Side-Chain Swaps in a Minibinder Against DsbC

The target is the disulphide bond corrector protein DsbC from Pyrinomonas.

Target sequence: MKDGPKIARSPDKHPRRAPYAIIYFALGLFALLQPSCTRKMESPTPKRASDIVRVEVTPIEMRAGDRAEAKIRVIVAHGYHINANPPTYDYLKATELQVSSTDSIAAGPPVYPPAIKRKFSFAPDPLAVYEGADTVIKLPLRAAQTARGKVELEARLRAQACDDQTCYPPREIRFAIPITVR

Starting binder sequence: MVKARVYNAESAEFEYRKDGTLIVRIKLKDGSKVVHVINEKGEIKGIYEDAEDYEKLDYKVEVEVE

All structures and binding effects described here are predicted by computation, and none has been measured in a laboratory.

1. Problem: The starting design is our baseline, the best design so far. What does the swap Leu57→Phe do in a binder loop? Solution: This mutant is predicted to bind more weakly, so the baseline stands. Neither side chain makes lasting contact with the target. The binder sits differently with the larger ring, but no local contact explains the loss.

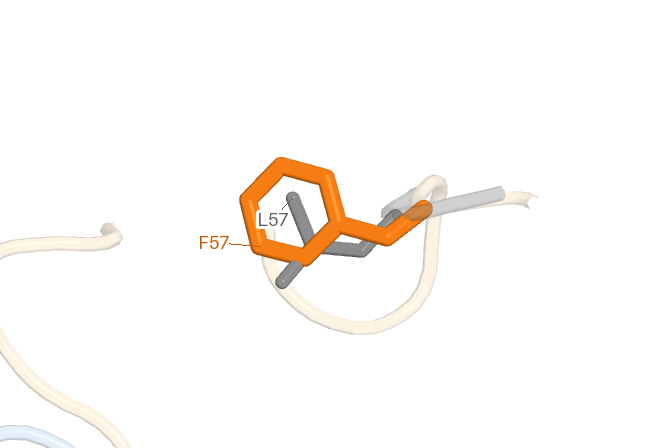
Leu57→Phe, with the old binder overlaid on the new pose and no target residue near enough to draw; close-ups show the old side chain gray, the new one orange and target residues blue. In every panel, a dashed line is a polar contact in that particular model; a bond that most other predictions lack is treated as absent in the text.

2. Problem: What happens when Ala51→Ser adds a hydroxyl to a binder loop? Solution: Predicted affinity is about the same, and we keep Ala51. Both small residues merely graze the target's Pro169. Although the binder moves, the hydroxyl finds no hydrogen-bond partner on the target.

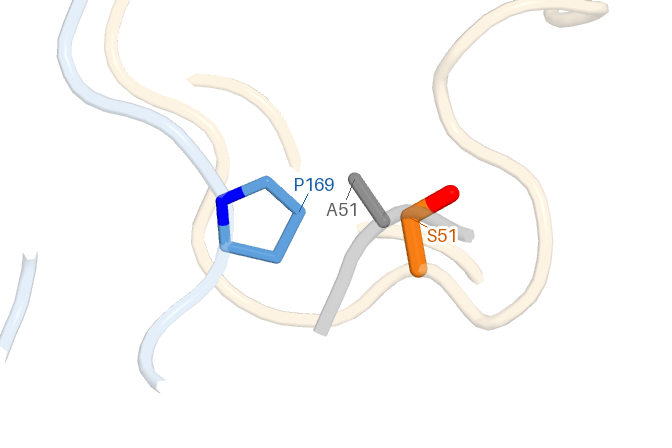
Ala51→Ser beside target Pro169.

3. Problem: How does the loop swap Tyr54→His compare with the baseline? Solution: The mutant is expected to bind about as well, and Tyr54 stays. The tyrosine rests against the target's Pro46, Tyr168 and Pro169. Histidine lets go of Pro46 but holds the other two, suggesting that a smaller aromatic ring can make the contacts that matter.

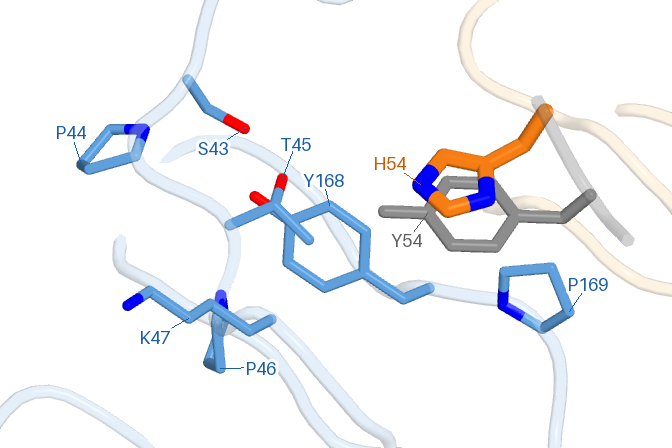
Tyr54→His with target residues including Pro46, Tyr168 and Pro169.

4. Problem: And what of Tyr54→Gln at the same position? Solution: This mutant is expected to be a much weaker binder and is set aside. It has no reliable placement on the target, so its contacts cannot be read. Since histidine serves and glutamine does not, we can infer that target Tyr168 and Pro169 favor a flat ring over a flexible polar chain.

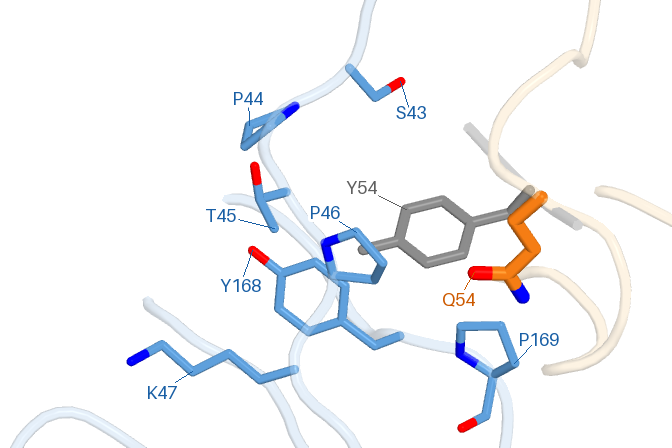
Tyr54→Gln, overlaid on the baseline pose, near target Pro46, Tyr168 and Pro169.

5. Problem: What follows from Val63→Met in the binder's sixth strand? Solution: Predicted affinity falls sharply, and Val63 remains. The valine only brushes target Ser36 and Cys37, while the mutant's position on the target is uncertain. Such faint contacts do not explain the drop. Perhaps the binder's own fold prefers valine, whose branched side chain suits strands.

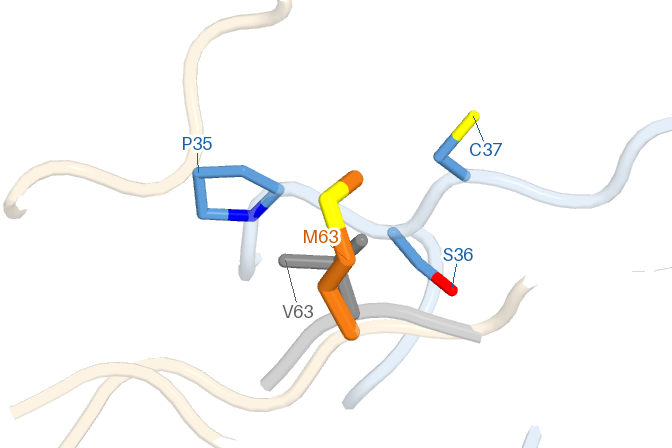
Val63→Met, overlaid on the baseline pose, near target Pro35, Ser36 and Cys37.

6. Problem: How does Asp19→Tyr fare in the loop after the binder's second strand? Solution: The swap is predicted to weaken binding greatly and is dropped. Asp19 lies against target Pro124, but with tyrosine no convincing complex emerges. The ring may be too bulky here, or the loop may depend on aspartate, a residue that often stabilizes turns.

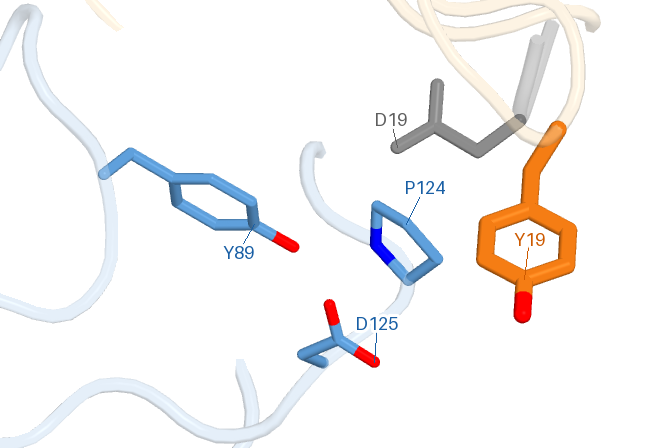
Asp19→Tyr, overlaid on the baseline pose, near target Tyr89, Pro124 and Asp125.

7. Problem: What does Glu62→Tyr do in the binder's sixth strand? Solution: The mutant is predicted to bind far more weakly, leaving the baseline unchanged. Glu62 has only glancing contact with target Thr38, and the tyrosine version cannot be placed with confidence. The contacts offer no clear reason for so large an effect.

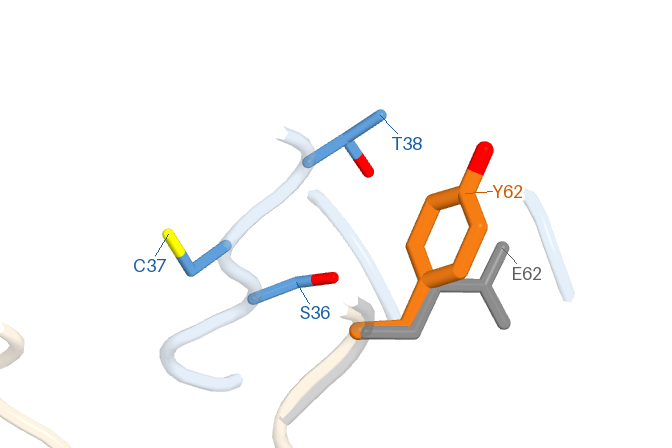
Glu62→Tyr, overlaid on the baseline pose, near target Ser36, Cys37 and Thr38.

8. Problem: What is the effect of Lys45→Met in the binder's fifth strand? Solution: Predicted affinity rises, and this mutant becomes the baseline. Lys45 lies against target Phe122, Gln165 and Thr166 and hydrogen-bonds to the backbone of Asp163 and Asp164. Methionine gives up those bonds but nestles against Phe122, Asp164, Gln165 and Thr166. Elsewhere, binder Tyr16 gains contact with target Ala8, and binder Ile47 with target Leu92. A long, uncharged chain plausibly suits this site because it covers the phenylalanine without pulling a charge out of water.

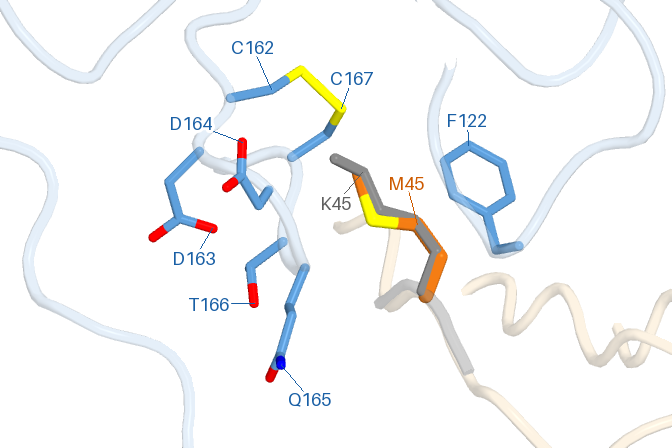
Lys45→Met, with the old binder overlaid on the new pose, among target Phe122 and Cys162 through Cys167.

9. Problem: With Met45 in place, what does Tyr16→Arg do in the binder's second strand? Solution: Predicted affinity hardly changes, and we retain Tyr16. The tyrosine lies along target Ala8, Arg9, Ser10 and Pro11, with a hydrogen bond to the Arg9 backbone, whereas arginine holds no lasting contact. The binder repositions, and its Ala4, Arg5 and Val6 lose their links to target Ala8, Ile7 and Lys6, respectively. These contacts near the target's N-terminus therefore seem dispensable, at least in this mutant.

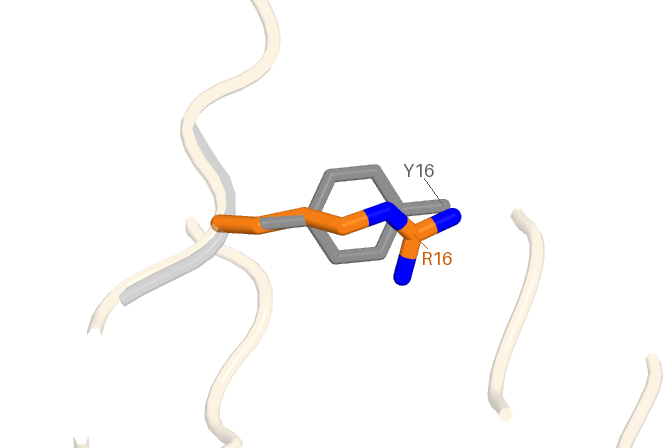
Tyr16→Arg, with the old binder overlaid on the new pose and no target residue near enough to draw.

10. Problem: How does the binder's fourth strand respond to Val37→Phe? Solution: The mutant is expected to be a far weaker binder, so Val37 stays. Valine fits against target Tyr91 and Phe122, while the phenylalanine mutant finds no dependable arrangement. Both side chains are hydrophobic, so size or shape is the likely issue: another ring may crowd the target's aromatic pair.

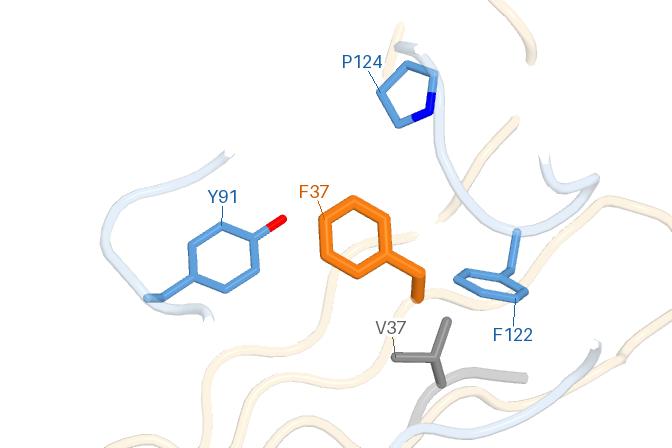
Val37→Phe beside target Tyr91, Phe122 and Pro124.

11. Problem: What comes of Arg5→Tyr in the binder's first strand? Solution: Predicted affinity falls steeply, and the swap is discarded. Arg5 lies against target Pro5 and Ile7, but tyrosine keeps only Pro5. As the binder moves, its Tyr16 leaves target Ala8 and Pro11, and its Leu22 also leaves Ala8. Arginine's flexible chain may fit better here, although similar losses cost little in mutant 9, so the contacts are an incomplete explanation.

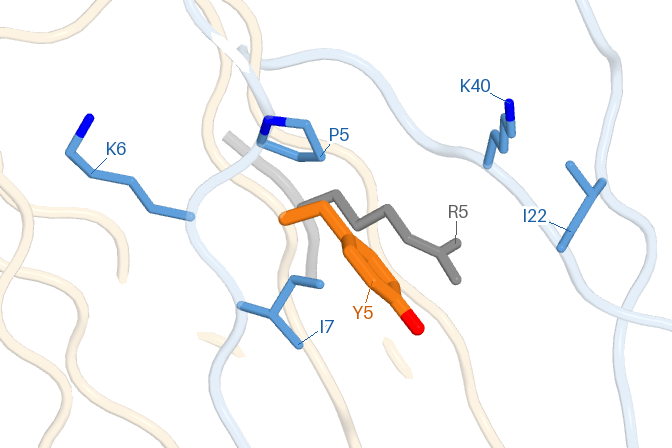
Arg5→Tyr with target residues including Pro5, Lys6 and Ile7.

12. Problem: What does Glu64→Leu do near the end of the binder's sixth strand? Solution: It is predicted to weaken binding, and Glu64 is kept. Neither residue engages the target consistently, though binder Met45 loses touch with target Asp164. Any effect is presumably indirect, and the new hydrophobic side chain finds no lasting partner on the target.

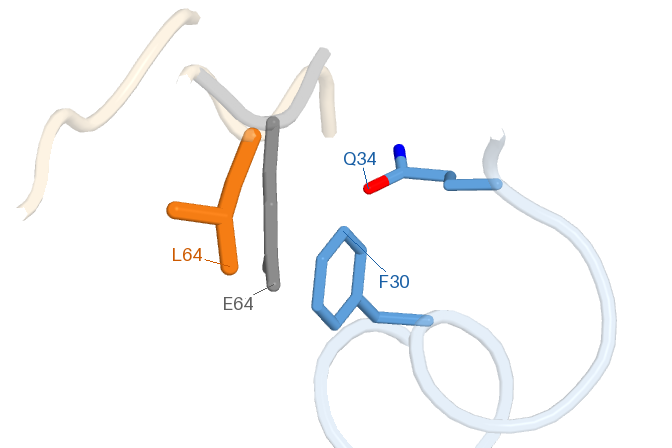
Glu64→Leu, with the old binder overlaid on the new pose, near target Phe30 and Gln34.

13. Problem: How does Glu49→Ala play out in the binder's fifth strand? Solution: This mutant is predicted to bind much more weakly and is not carried forward. Glu49 lies alongside target Lys93 and forms a salt bridge with it. With alanine, the complex becomes uncertain. The swap removes both length and charge, and the loss may reflect a methyl group too short to reach the lysine.

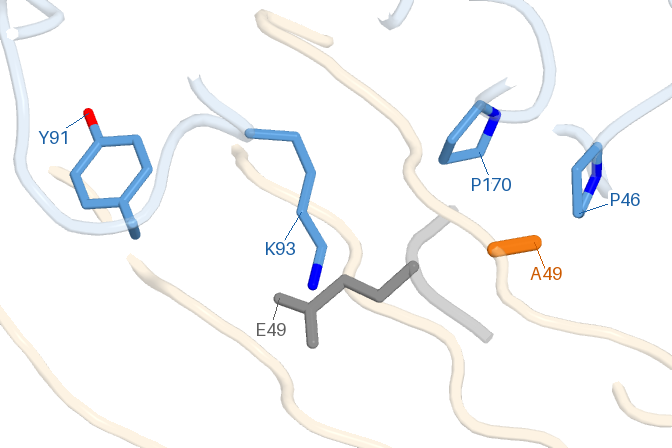
Glu49→Ala near target Pro46, Tyr91, Lys93 and Pro170.

14. Problem: What happens with Val6→Ser in the binder's first strand? Solution: Predicted affinity falls a long way, so we keep Val6. Its backbone hydrogen-bonds to that of target Lys6, and the mutant yields no trustworthy binding geometry. Serine could make the same bond, so the contact does not explain the result. Losing a hydrophobic, strand-favoring residue may unsettle the binder itself.

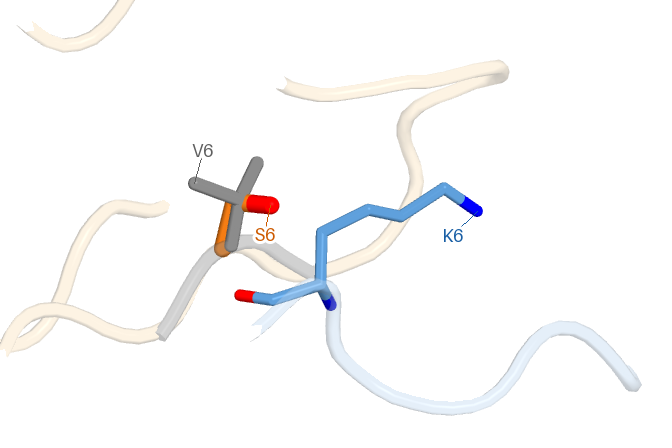
Val6→Ser, overlaid on the baseline pose, beside target Lys6.

15. Problem: What follows from Ile44→Ser in the binder's fifth strand? Solution: The mutant is expected to be a stronger binder and takes over as the baseline, now Ile44→Ser/Lys45→Met. Isoleucine contacts target Met41, whereas serine just skims Phe122 and Gln165. The binder resettles, bringing its Glu43 against target Ser121 and drawing its Tyr16 away from target Arg9, Ser10 and Pro11. Serine contributes so little contact that the gain may come from the new seating.

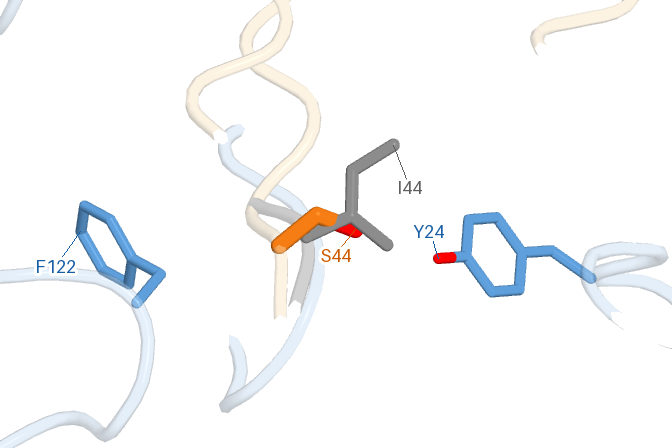
Ile44→Ser, with the old binder overlaid on the new pose, near target Tyr24 and Phe122.

16. Problem: What does shortening a binder loop residue by Glu55→Asp do? Solution: Predicted binding is essentially unchanged, and Glu55 remains. In this baseline the glutamate has no persistent target contact, and aspartate makes none either. The binder moves, but keeping the same charge at an unengaged position appears to matter little.

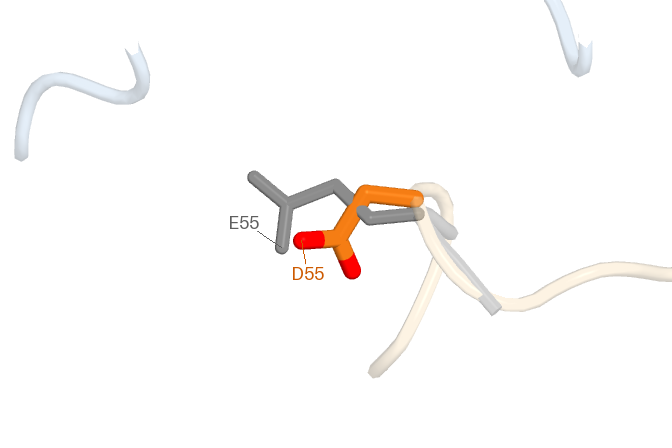
Glu55→Asp, with the old binder overlaid on the new pose and no target residue near enough to draw.

17. Problem: How does Gly46→Lys fare in the binder's fifth strand? Solution: This mutant is predicted to bind more tightly, making Ile44→Ser/Lys45→Met/Gly46→Lys the baseline. Glycine and lysine form the same backbone hydrogen bonds with target Gln165 and Cys167. The binder's placement changes, yet no new side-chain contact accounts for the gain. Replacing flexible glycine may steady the strand in the shape that pairs with the target.

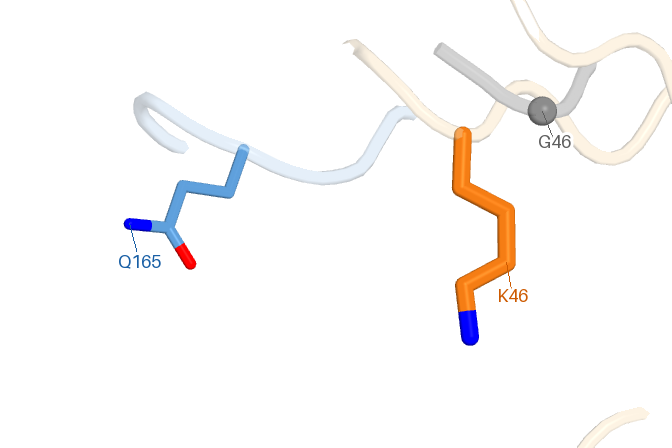
Gly46→Lys beside target Gln165.

18. Problem: What does reversing a charge with Glu49→Arg do in that same strand? Solution: Predicted affinity stays about level, so the baseline keeps Glu49. Both side chains lie against target Lys93. Arginine brings a like charge close to it, but also hydrogen-bonds to the backbone of target Tyr91. The binder adjusts, with its Ile47 reaching target Leu92 and its Tyr54 hydrogen-bonding to the backbone of target Pro46. These gains may offset the repulsion. Taken with the alanine mutant, this suggests that length matters more here than negative charge.

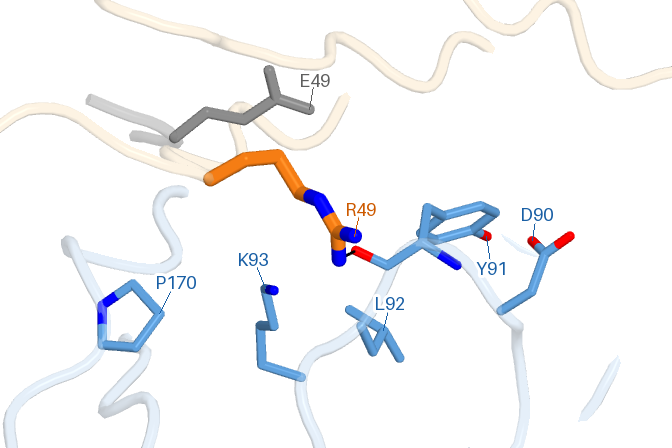
Glu49→Arg among target Asp90, Tyr91, Leu92, Lys93 and Pro170.

The best design overall is Ile44→Ser/Lys45→Met/Gly46→Lys. It is predicted to bind far more tightly than the starting design, and its interface is modelled with confidence.

Final binder sequence: MVKARVYNAESAEFEYRKDGTLIVRIKLKDGSKVVHVINEKGESMKIYEDAEDYEKLDYKVEVEVE

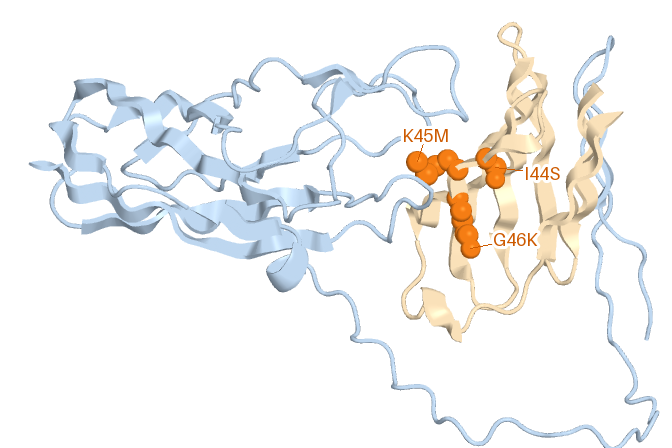
The final complex, with the target pale blue, the binder pale orange and the side chains that differ from the start shown as orange spheres.

What, then, does this target want? The predictions favor a binder strand running along the target's Gln165 to Pro169 loop, with the backbones of binder residues 46 and 48 hydrogen-bonded to it and Tyr48 covering target Thr166, Tyr168 and Pro169. In that strand they prefer small serine to isoleucine at 44, uncharged methionine at 45 against target Phe122, and lysine to glycine at 46. They also favor a long side chain at binder position 49 beside target Lys93, an aromatic ring at 54 against target Tyr168 and Pro169, and compact valine at 37 against target Tyr91 and Phe122.

Binder Ile23 and Ile47 also cover target Tyr91, binder Arg17 forms a salt bridge with target Asp90, and binder Asn39 hydrogen-bonds to the backbone of target Ser121, though these positions and Tyr48 go unswapped. The binder's first two strands meet the target's Pro5 to Pro11 stretch, where the predictions tolerate losing Tyr16 but favor keeping Arg5 and Val6.

The predictions argue against tyrosine at binder position 19, phenylalanine at 37, alanine at 49 and glutamine at 54. They also disfavor the larger or more hydrophobic residues tried at 57 and 62 to 64, even though those positions have little or no contact with the target.